Minibinder design against 2-C-methyl-D-erythritol 2,4-cyclodiphosphate synthase from Caldimicrobium

Target sequence: MEKRLSFALSFDIHPLVEGRRFILGGVEIPFALGLLGHSDGDVLLHALTDAILSAGGFPDIGSLFPDQDPQYKNKESSFFVEKALELIHEKGLRVYQADLTVILDKPKIAPYYGEIKQKIAQILRISEESISLKARTTEGLIFQSERPGVIALALVVLEKF

Starting binder: MKTKSEKFYEEIEKELKEAAKKSDISIEELNEEASEIFMKLVEKYGYKVDKFVVKTKTKNKKLYLIVLLIFLEALIKVLEKRQ

Predicted starting complex, target first:
Amino acid sequence: MEKRLSFALSFDIHPLVEGRRFILGGVEIPFALGLLGHSDGDVLLHALTDAILSAGGFPDIGSLFPDQDPQYKNKESSFFVEKALELIHEKGLRVYQADLTVILDKPKIAPYYGEIKQKIAQILRISEESISLKARTTEGLIFQSERPGVIALALVVLEKF
Amino acid sequence: MKTKSEKFYEEIEKELKEAAKKSDISIEELNEEASEIFMKLVEKYGYKVDKFVVKTKTKNKKLYLIVLLIFLEALIKVLEKRQ
């Protein structure tokens, strides 16, 4: 029996600002700036959540977990990933693979790849071998006229179980 | 000689770049056209894909194309693994 796959790509951009922690993939990385956004601002987990929801045919993270609802103000973004997993599991879908790309100029995240992959595998309850994580720079070309930021791309592959 | 996946990549990349060159095309229109291109070529090359979705808030066509090309590389690796 051949299995047909469901793919979703989601990507988003969060600005870097003073006074916020730099949390990426559930891992805090030392840096002078942090990510501005919903909850803890974790752009990678937000993109991951939206990709899971989209591939499962659900509304996006903002529709399900509104910014203005105070219960999410300081929420760890792993909470949203876990809720997205509950929704797709009810439809008989599970995450088969996640391919993650982060685009930023600073800080360097390569020293944290292992910790980030391990954390995301733990949250998704899949093998680290099913997770790919890459970082790329903008070479200054994308954020030239704007505040610096971080782009996260999440490709999610779901399979029926 | 080019493999099946190399031919698929080249054809998709060509069609995506041609679609993105349209001076009046909106991101929404480009996303619709890209989805049609992906599903058409997935079928042509015999890949088994039920659904292809791109979700983004960007209005930057250059960024959108870069992201799609990165996605294409990842997509092909998944398809080759499952082939």

All structures and changes in binding described here are predictions, not measurements.

Round 1 applies K48->E/D50->A/V53->I/L75->K to the starting binder, the first template. Binder K48 and D50 form salt bridges with target E2 and R4, V53 pairs its backbone with target F7 and L9, and L75 rests on target F7. Computed for this set: much weaker binding. No reliable pose emerges, so blame cannot be assigned, though the set undoes two favorable charge pairs and puts a charge beside an aromatic ring.

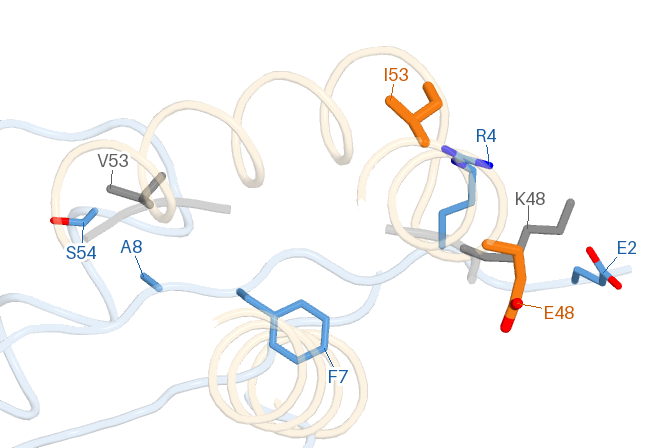
V53->I and K48->E overlaid on the earlier pose near target E2, R4, F7 and S54, with old side chains gray, new ones orange and target residues blue. In every panel, a dashed line is a polar contact in that particular model; the text counts only contacts that most of the models share.

Round 2 tries V54->L/K55->R. Binder V54 only grazes target L9, while K55 makes backbone hydrogen bonds to target L9 and F11 and a salt bridge to target D60. It would seem that predicted affinity stays about where it was, and the template stands. L54 packs against target L9, and R55 switches its salt bridge to target D50 but loses the F11 backbone bond, so gains and losses may cancel.

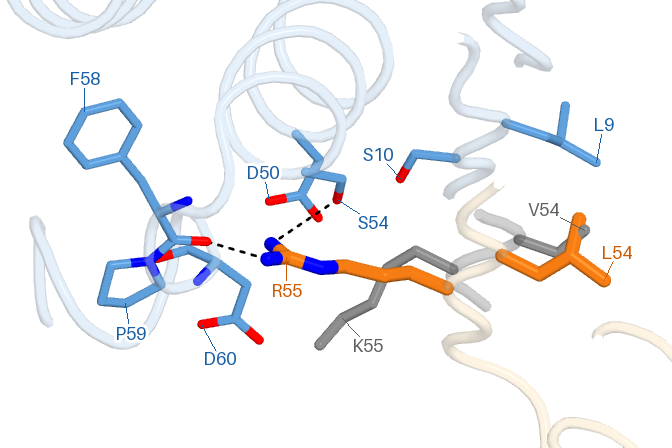
K55->R and V54->L beside target L9, D50, S54 and D60.

Round 3 makes K48->E/K51->N/V54->F/R82->Q. Binder K48 and R82 pair with target E2 and E159, K51 lies against target S6, and V54 skims target L9. Per the model, binding moves downward, and the set is dropped. The pose is too uncertain to read, but the loss of both salt bridges is a plausible cause.

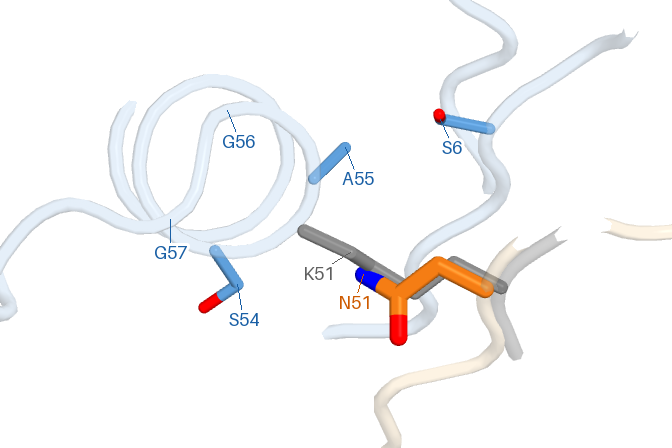
K51->N near target S6, A55 and G57.

Round 4 tests L63->M on the binder's third helix, where leucine touches target I142 and I151. Computed for this mutation: essentially unaltered binding, so it is not kept. Methionine retains target I151 and exchanges I142 for I13, apparently an even trade of hydrophobic partners.

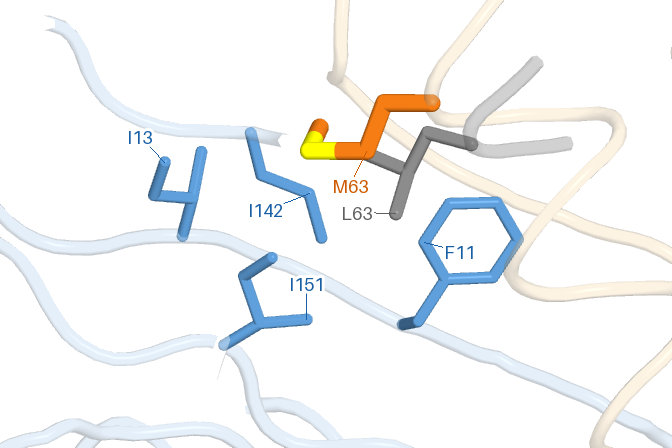
L63->M among target F11, I13, I142 and I151.

Round 5 is L75->A, further along that helix, where leucine packs against target F7. Modelled affinity comes out higher, and this becomes the template. Alanine still touches target F7. The helix loses contact with target R136, but binder K48 gains a backbone bond to target L5, and binder D50 and K57 gain salt bridges to target K160 and D12. The smaller side chain may let the binder settle more favorably along the target's sheet.

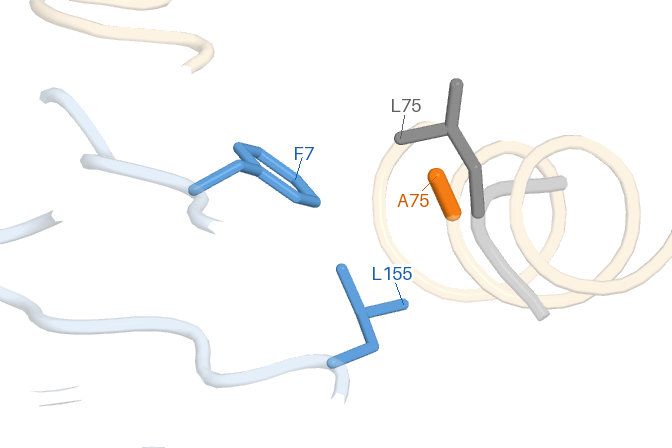
L75->A next to target F7 and L155.

Round 6 tries K55->T in the binder's strand, where lysine bonds to the backbone of target L9 and F11 and pairs with target D60. Per the model, binding falls below that of the template, which stays. Threonine keeps the backbone bonds and hydrogen-bonds to target S10, which may not repay the lost salt bridge on this template.

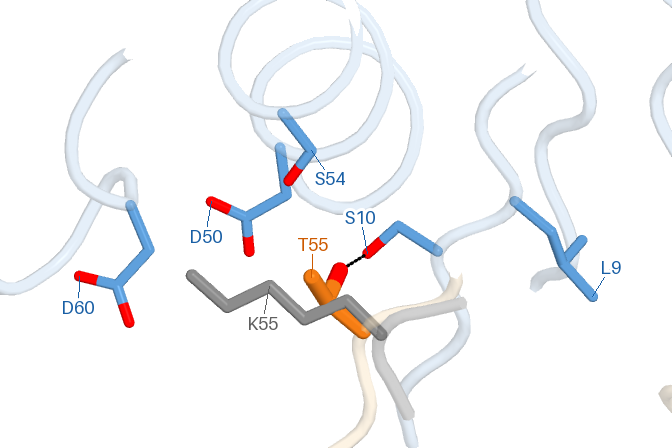
K55->T near target L9, S10 and D60.

Round 7 replaces the same lysine, the partner of target D60, by K55->R alone. Computed for this mutation: weaker binding, and it is discarded. Arginine hydrogen-bonds to target S54 and the backbone of target F58, and touches D60 without a salt bridge. Keeping the positive charge is apparently not enough.

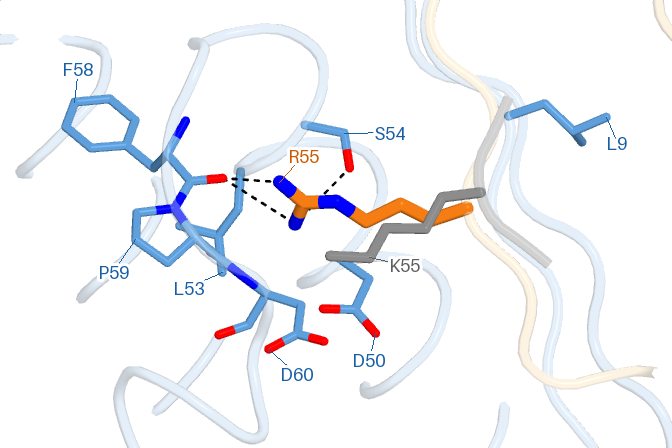
K55->R near target S54, F58 and D60.

Round 8 makes F71->I, at a helix position lying on target L9, D99, L153 and L155. It would seem that predicted affinity is little changed, so the template remains. Isoleucine keeps all three target leucines and gives up D99, suggesting that the aromatic ring is dispensable.

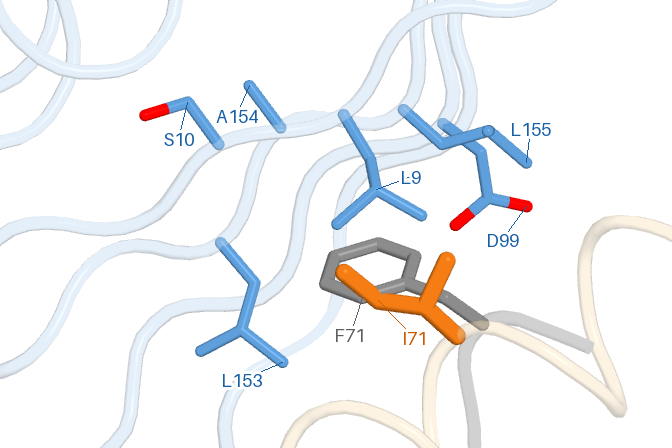
F71->I over target L9, D99, L153 and L155.

Round 9 tests K51->R. This strand lysine touches target S6 and shares backbone bonding with target F7. Per the model, binding moves upward, and R51 joins the template. Arginine keeps those contacts, reaches target A55 and G57, and hydrogen-bonds to the A55 backbone. That extra anchoring probably outweighs the nearby like charge of target K91.

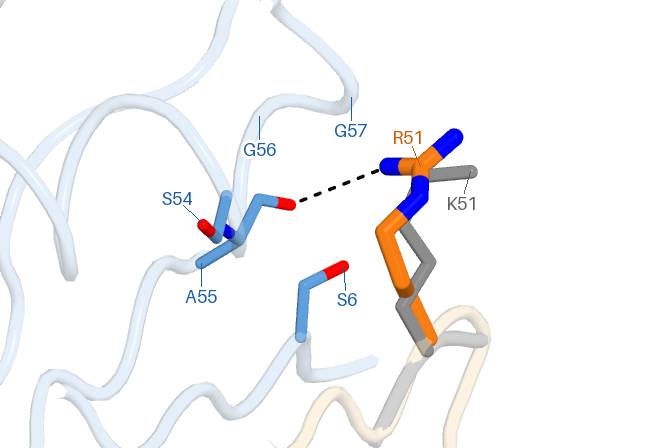
K51->R beside target S6, A55 and G57.

Round 10 combines Y64->F/F71->E. Binder Y64 has no lasting target contact, and F71 now sits on target A8, L9 and L155. Computed for the pair: tighter binding, and both are carried forward. F64 likewise makes no lasting contact. E71 packs against target L9 and L153 and hydrogen-bonds to the backbone of target S10, while binder F38 and F52 come onto target L9. A charge is surprising on so hydrophobic a patch, and neither mutation can be credited alone.

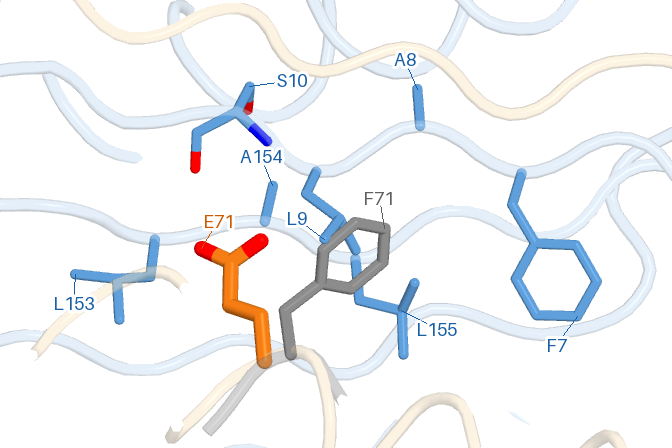
F71->E near target L9, S10, L153 and L155.

Round 11 applies F38->Y/D50->Y/K55->P/K57->Y. Binder F38 touches target L9, D50 pairs with target R4 and K160, K55 bonds to the backbone of target L9 and F11, and K57 pairs with target D12 and D50. Predicted affinity ends up far lower, and the set is rejected. There is no dependable pose. Proline lacks the amide hydrogen used in strand pairing and the tyrosines cannot form salt bridges, so several causes are possible.

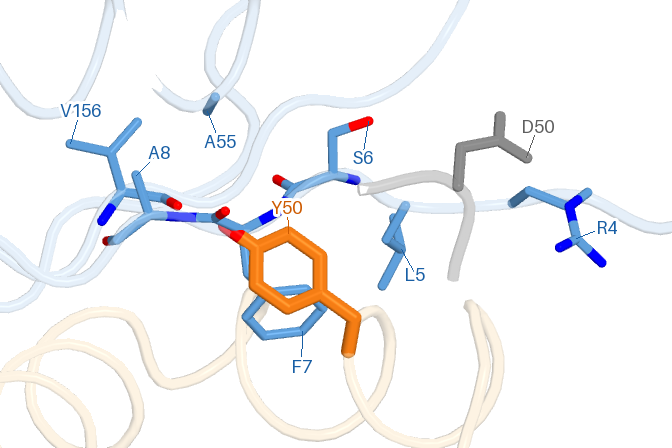
D50->Y overlaid on the earlier pose near target R4, L5 and S6.

Round 12 tries F52->M/K55->T. Binder F52 packs on target F7 and L9, and K55 by now contributes only its backbone bonds to target L9 and F11. Per the model, binding declines, and neither mutation is kept. Both positions retain their partners and T55 adds target S10, so the contacts do not explain the loss.

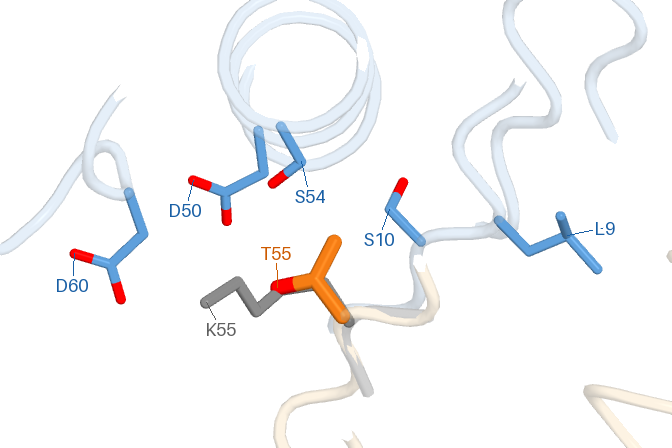
K55->T near target L9, S10 and S54.

Round 13 makes D50->E/A74->I. Binder D50 bridges target R4 and K160, and A74 touches target D99. Computed for the pair: weaker binding, leaving the template in place. E50 loses both salt bridges despite its unchanged charge, while I74 reaches target L155 and binder A75 loses it. Poor glutamate geometry or crowding by isoleucine could be responsible.

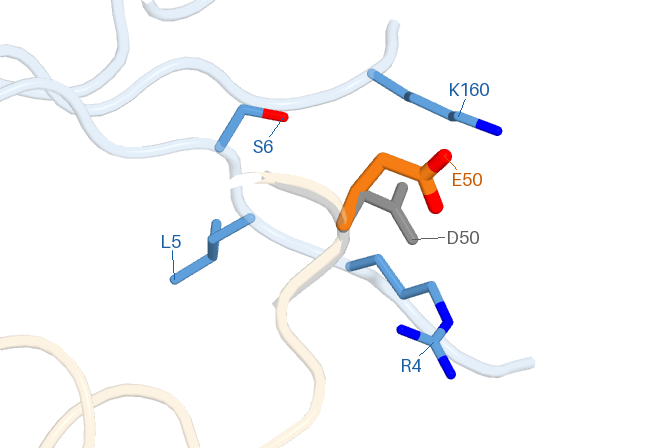
D50->E near target R4, L5 and K160.

Round 14 tests I70->M, where the helix isoleucine rests on target L153. It would seem that modelled affinity holds roughly steady, and the mutation is set aside. Methionine only brushes target T101, R136 and L153, which suggests that close packing here matters little.

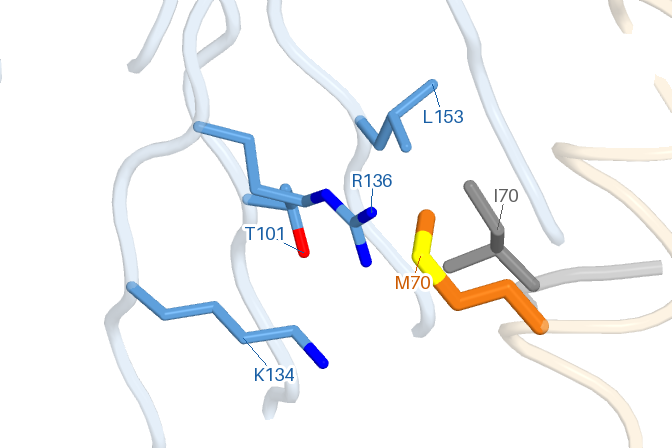
I70->M near target T101, R136 and L153.

Round 15 is K55->L, again at the residue whose backbone pairs with target L9 and F11. Per the model, binding moves neither up nor down to any clear degree, and the template stands. Leucine keeps the pairing and lies against target D50, so this template appears not to need the charge. Binder E71 also loses its bond to target S10 at no evident cost.

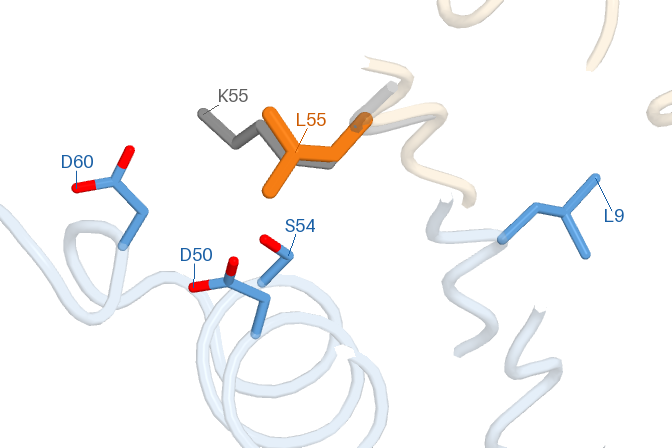
K55->L near target L9, D50 and S54.

Round 16 applies K48->P/K55->T/T58->L/V67->L. Binder K48 touches target E2 and R4 and bonds to the L5 backbone, K55 pairs with target L9 and F11, T58 touches target F11, and V67 touches target F11 and L153. Computed for this set: tighter binding, and all four are kept. P48 and T55 preserve the backbone bonds, L58 adds target I13 and I151, and L67 adds target I103. Binder V54, K57 and F64 also engage target F11. Fuller hydrophobic packing is a likely reason, though no mutation is isolated here, and K55->T by itself was unfavorable on an earlier template.

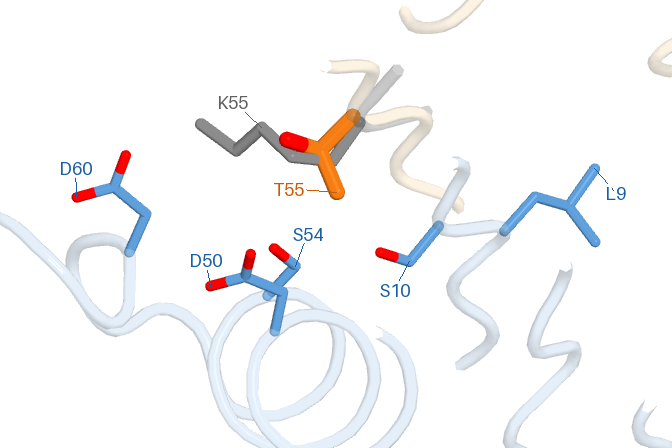
K55->T beside target L9, S10 and D50.

The best design overall is that of round 16, predicted to bind far better than the start. It carries K48->P/K51->R/K55->T/T58->L/Y64->F/V67->L/F71->E/L75->A.

Final binder: MKTKSEKFYEEIEKELKEAAKKSDISIEELNEEASEIFMKLVEKYGYPVDRFVVTTKLKNKKLFLILLLIELEAAIKVLEKRQ

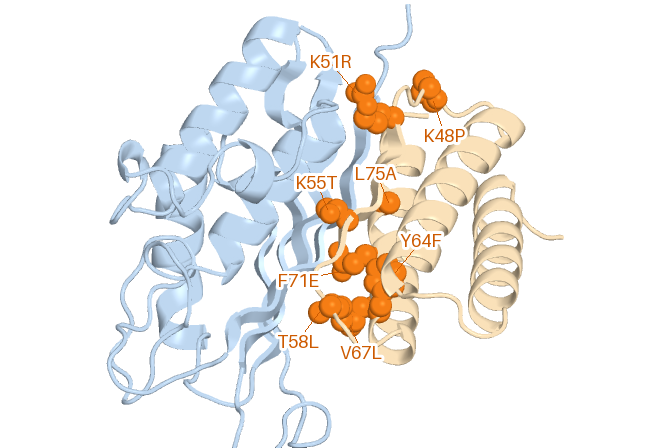
The final complex, with the target pale blue, the binder pale orange and side chains that differ from the start as orange spheres.

The predictions favor a binder whose residues 48 to 57 pair backbone to backbone with target L5, F7, L9 and F11, with a helix covering the neighboring hydrophobic face. Along that stretch, they favor aspartate at binder position 50 for target R4 and K160, and arginine at 51 to reach target A55. Position 55 needs to keep its backbone bonds, while its best side chain depends on context.

On the hydrophobic face, the best design has leucines at binder positions 58 and 67 around target F11, and a small alanine at 75 against target F7, flanked by V78 and L79. Binder R82 pairs with target E159, and positions 63, 70 and 71 tolerate some change. The things to avoid, on the evidence of combined mutations only, are glutamate at 48 facing target E2, replacement of binder D50, proline in mid-strand and a charge at 75.